# Designing a minibinder against a DUF4262 domain-containing protein

The target is a DUF4262 domain-containing protein from Sphingomonadaceae.

Target sequence: MRDEDWDVAGHEQQILENIEEFGCHITVVSPPDDDEPEDDPYDDEIEPEFDDDDEDQERFAYSVGFTKTVKQPEVIVFGFSTELSAAVINGLLDMCREGLVMEDWKEIDGLLKGHRCVLREVEPECIVPFYFNSAIWFAEHETGRDLTRAMQLVWPGVDDGLFPWDKGCSELVRELQPPLYRTSLNS

Starting binder sequence: PRQVSLNGYLEWIFRQAAIAVMNGELTNEEKEELLRVLKELAKEEGAYEFRGMYKWIEKLVERKMQ

All structures and binding outcomes here are computed predictions, and none comes from an experiment.

## Binder helices 1 and 3 and the N-terminal loop

What does G52P do in binder helix 3, where glycine only grazes target P129 and N133? Predicted binding is improved, and this design becomes the running best. The proline rests against target P129, I136 and W137. Its compact, nonpolar ring probably covers a hydrophobic patch that glycine leaves open.

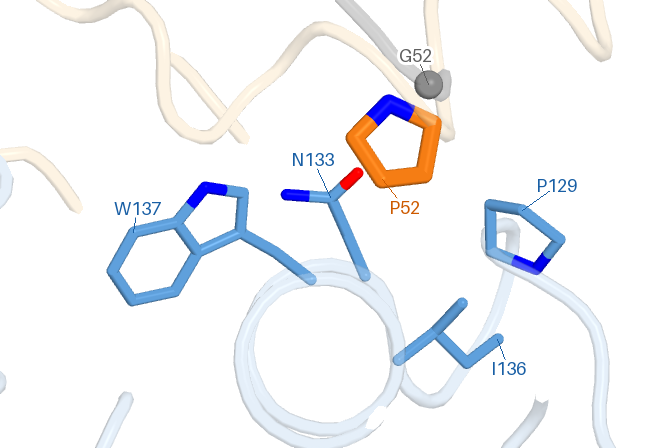
G52P beside target P129, N133, I136 and W137, with the old residue gray, the new one orange and the target's residues blue. Here and below, any dashes link polar atoms that lie close in one sampled model; the description keeps to bonds found in a majority of the models.

How does R2L+R51W+P52Y compare? Binder R2, in the N-terminal loop, forms a salt bridge with target E17, R51 pairs with target D3 and leans on W6, and P52 covers the hydrophobic patch. The variant is a poorer predicted binder and is set aside. L2 keeps only backbone hydrogen bonds, W51 finds no lasting partner, and Y52 hydrogen-bonds to target E140 but leaves P129 and W137. Lost charge pairs or a looser fit at the patch could be responsible.

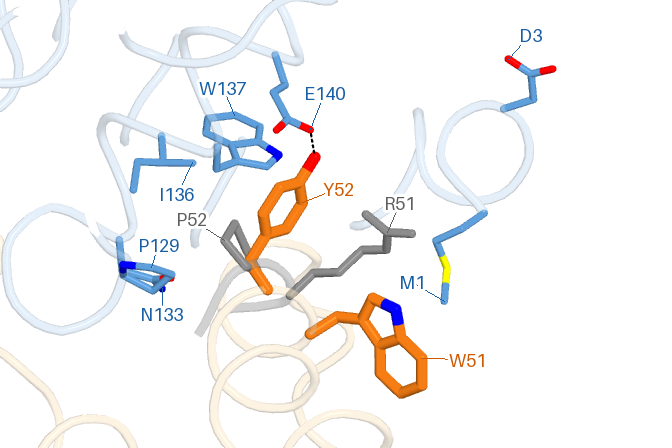
P52Y and R51W, shown with target D3, P129, I136, W137 and E140.

What follows from Y9E, which replaces a helix 1 ring lying against target P32? Predicted binding is essentially unchanged, so the running best keeps Y9. The glutamate hardly reaches the proline, suggesting that this ring contact contributes little.

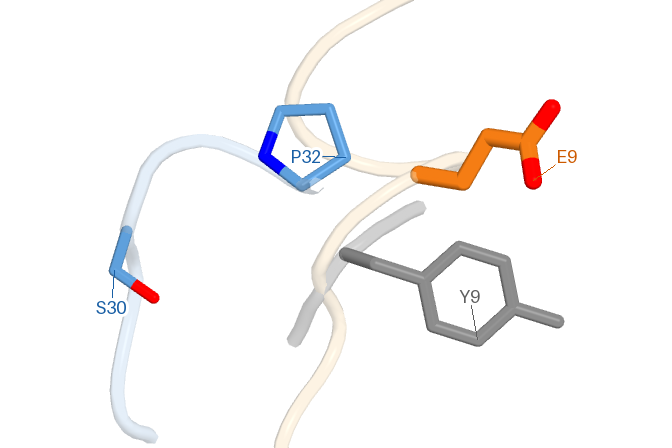
Y9E next to target S30 and P32.

Where does E11N+W12M+P52W lead? In helix 1, E11 touches target V29 and hydrogen-bonds to Y62, while W12 spans target S30, P31, P32 and Q57. Binder P52 sits on its patch. The result is far inferior by the score and is dropped. N11 loses the hydrogen bond, M12 retains only target P32, and W52 trades target P129 for E140. Smaller side chains probably leave helix 1 less well seated, although this step cannot separate that from the added bulk at position 52.

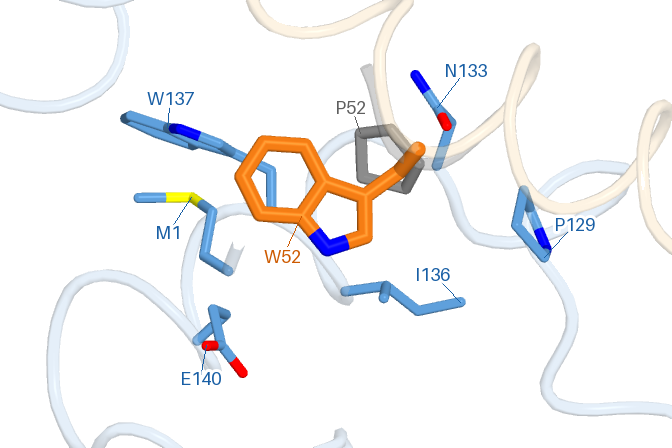
P52W among target P129, N133, I136, W137 and E140.

What is the effect of V4I+E11W+Y48R? Loop residue V4 meets target V28 and T82, E11 meets target V29 and Y62, and Y48 in helix 3 lies against target W6 and G10. Predicted binding stays about the same, and none of these mutations is kept. I4 additionally reaches target A86, W11 contacts target V29 and N133 without bonding to Y62, and R48 leaves target W6 for a salt bridge with E12. Gains and losses may cancel.

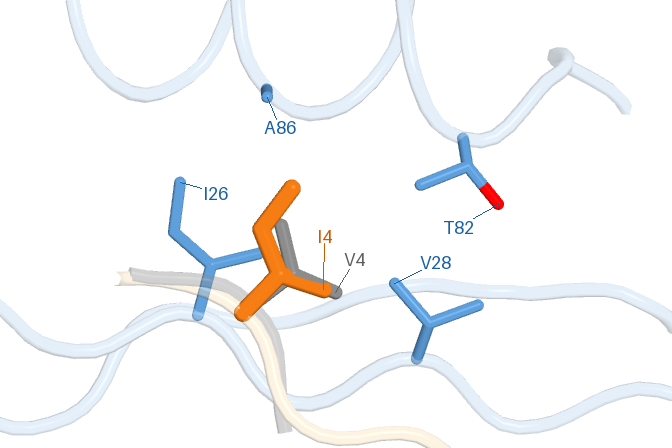
V4I with target I26, V28, T82 and A86.

## Around target F130 and N133

How does the binder respond to R15Q+A42R+F50L? R15 in helix 1 forms a salt bridge with target E58, lies along F60 and F130, and hydrogen-bonds to the F130 backbone. A42 in helix 2 touches target W6, and F50 in helix 3 skims target W6 and N133. Predicted binding is reduced, so the running best stands. Q15 holds target F130 but loses E58 and F60, R42 has no stable contact, and L50 only brushes target N133. The missing salt bridge and the lost alanine contact are both plausible causes.

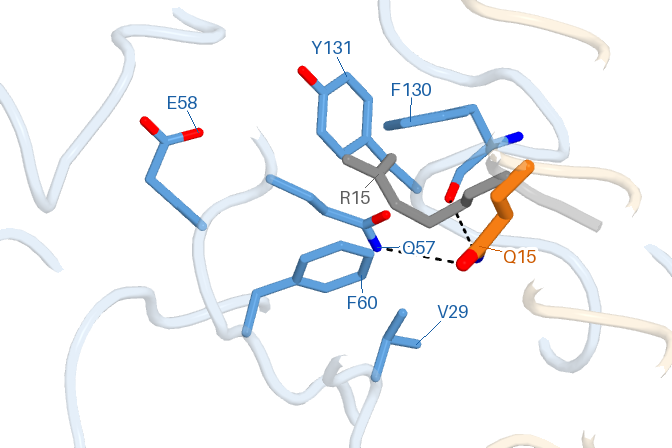
R15Q near target E58, F60, F130 and Y131.

Does G8L matter, at a helix 1 position in faint contact with target V28, V29 and S30? The two designs are about level by the score, and G8 stays. Leucine makes only glancing contact with target V28 and S30, so its extra nonpolar surface apparently finds little to cover.

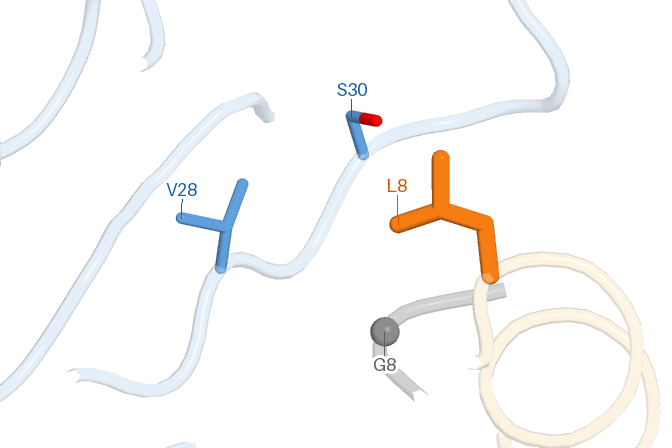
G8L opposite target V28 and S30.

What about M53V in helix 3? The methionine lies across target P129, F130 and N133, with a backbone hydrogen bond to N133. This is a poorer predicted binder, and the mutation is discarded. Valine keeps those contacts except F130, while binder Y48 loses target W6 and binder R51 loses target D3. A short side chain that branches close to the backbone suits helices poorly and may shift how this one sits.

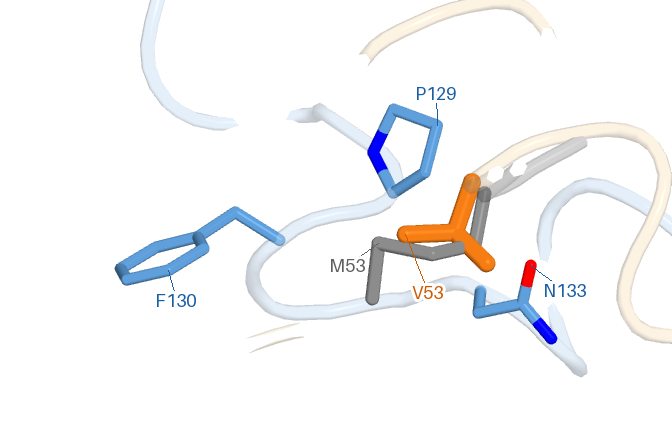
M53V against target P129, F130 and N133.

What happens when F50Y adds a hydroxyl to a ring at the fringe of target W6 and N133? Predicted binding is effectively unchanged, and the running best retains F50. Tyrosine remains just as marginal, and its hydroxyl seems to find no target partner.

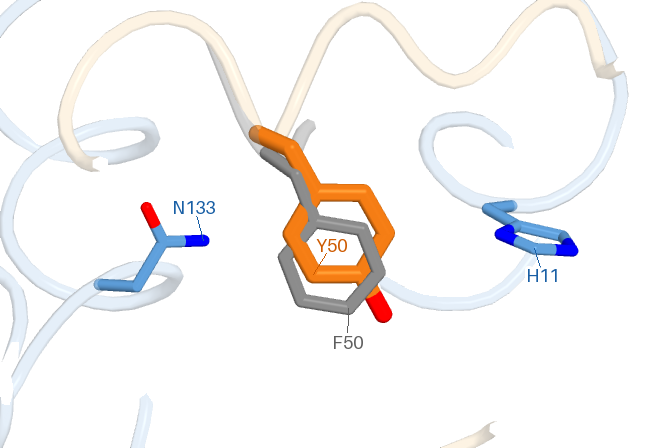
F50Y, drawn with target H11 and N133.

How does E11Q fare, exchanging an acid for an amide where the binder touches target V29 and hydrogen-bonds to Y62? It gives a far better predicted binder and joins G52P in the running best. Q11 keeps those partners and adds hydrogen bonds to the backbone of target P129, F130 and Y131. The likely reason is that an amide can donate hydrogen bonds to backbone carbonyls, which a charged glutamate cannot. The earlier asparagine has the same group but is presumably too short.

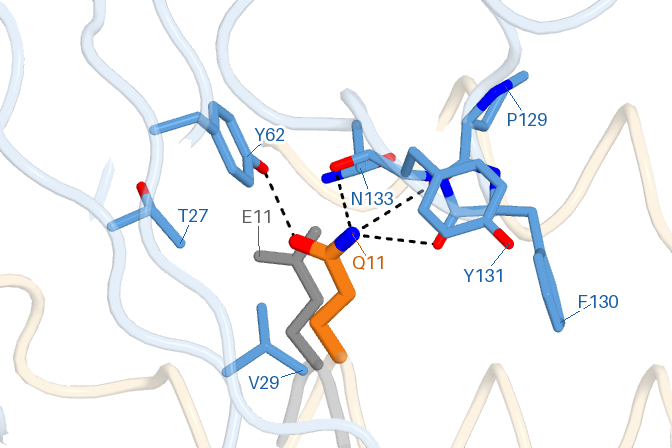
E11Q surrounded by target V29, Y62, P129, F130 and Y131.

## Target W6, H11 and the neighbouring strands

What comes of N7D+E45K+M53L? N7 in helix 1 hydrogen-bonds to target H11, as does the backbone of E45 in helix 2, and M53 covers target P129, F130 and N133. The combination is superior by the score, and all three mutations enter the running best. D7 now hydrogen-bonds to target H25, T27 and S134, K45 scarcely meets target H11, and L53 keeps target P129 and N133. The aspartate's polar network is a plausible source of the gain, but no variant isolates it. Since leucine also gives up target F130, that loss alone may not explain the valine result.

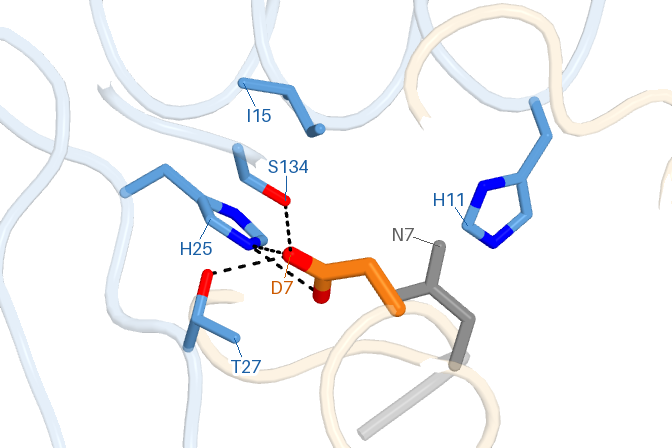
N7D with target H11, I15, H25, T27 and S134.

What does A47T change in the loop before helix 3, where alanine nestles against target H11? Predicted binding is reduced, and A47 is retained. Threonine makes only slight contact with target W6 and H11. Its larger, branched side chain may keep the loop from settling as closely.

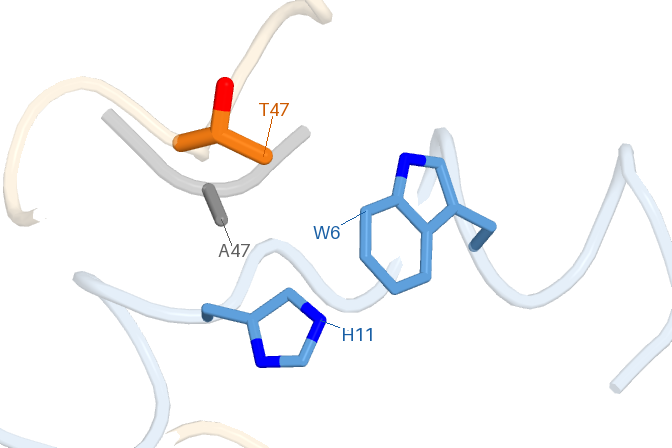
A47T beside target W6 and H11.

How does Y48G+E49N+F50M play out in helix 3? Y48 touches target W6, and F50 now touches target N133. E49 hydrogen-bonds to target H11 and the E12 backbone and contacts I15 and W137, but sits near the like charge of E12. Predicted binding is about unchanged, leaving the running best as it is. G48 largely releases target W6, N49 keeps target I15 and W137 and bonds to S134, and M50 still meets target N133. Relief of charge repulsion may offset the lost contacts.

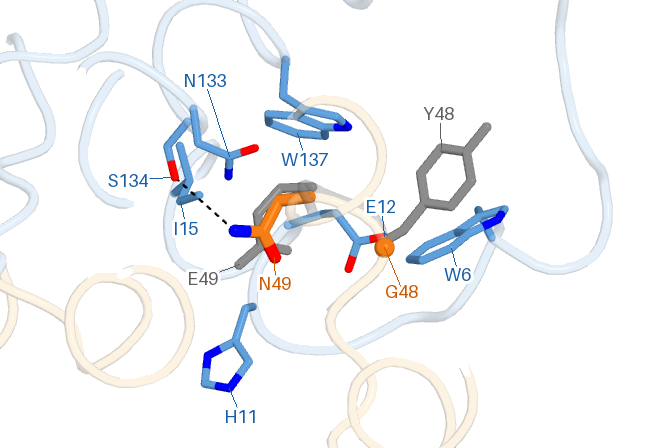
E49N and Y48G amid target W6, H11, E12, I15, S134 and W137.

What results from Y54R, at another helix 3 ring resting on target W6? The design is inferior by the score and is not carried forward. Arginine makes no persistent contact, binder A42 also loses target W6, and binder G46 and A47 lose target H11. The aromatic pairing probably helps hold this whole region in place.

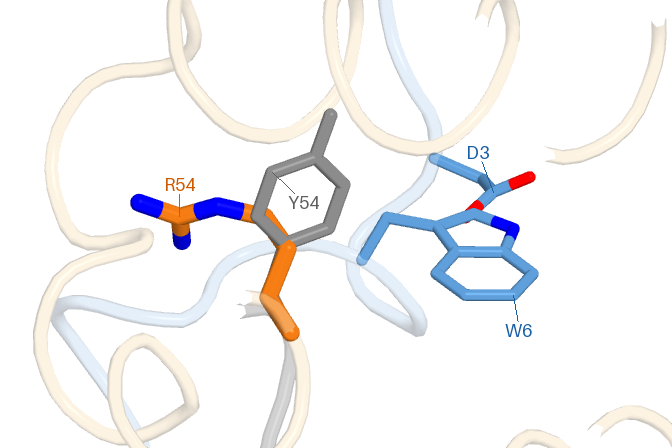
Y54R near target D3 and W6.

How does L6Y+R15Y+M22L in helix 1 compare? L6 touches target H11, R15 engages target E58, F60 and F130, and M22 touches target F130. Predicted binding is greatly reduced, and the running best is kept. Y6 only skims target H11, and L22 has no steady partner. Y15 still meets the target's aromatic rings, but it replaces the E58 salt bridge with a hydrogen bond and loses the bond to the F130 backbone. Losing the arginine's charge may again matter, though the other mutations could share the cost.

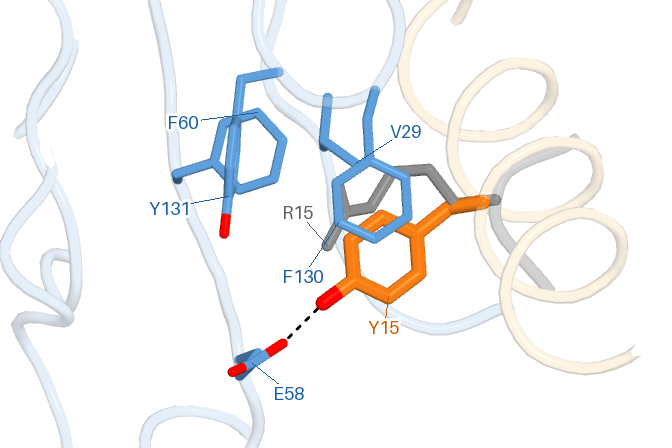
R15Y with target V29, E58, F60, F130 and Y131.

## The whole interface

The best design overall carries N7D+E11Q+E45K+G52P+M53L. It is a far better predicted binder than the start, and its interface is modelled with confidence.

Final binder sequence: PRQVSLDGYLQWIFRQAAIAVMNGELTNEEKEELLRVLKELAKEKGAYEFRPLYKWIEKLVERKMQ

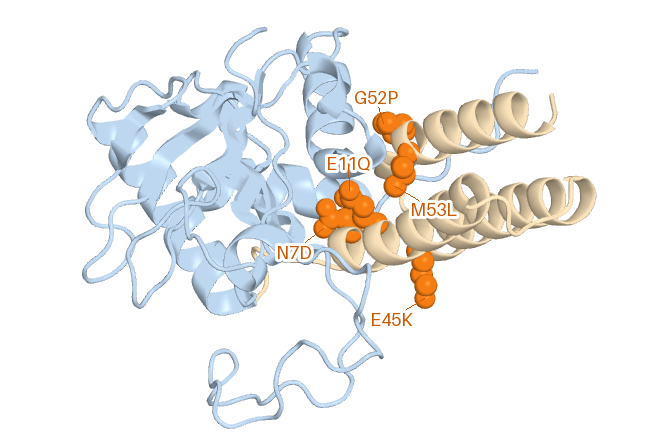
The final complex, with the target pale blue, the binder pale orange and side chains that differ from the start as orange spheres.

The predictions most clearly favor glutamine at binder position 11, to hydrogen-bond with the target backbone from P129 to Y131, and proline at 52, to cover target P129, I136 and W137. Single mutations also support a small alanine at 47 against target H11 and an aromatic tyrosine at 54 against target W6.

With less certainty, since the evidence comes from combined mutations, they favor arginine at 15 between target E58 and F130, tryptophan at 12 along target S30 to P32, and aspartate at 7 facing target H25, T27 and S134. Position 53 accommodates leucine or methionine.

The modelled results argue against threonine at 47, valine at 53 and arginine at 54, and more tentatively against large aromatics at 52 or removing the charge at 15. The substitutions tried alone at binder positions 8, 9 and 50 make little predicted difference.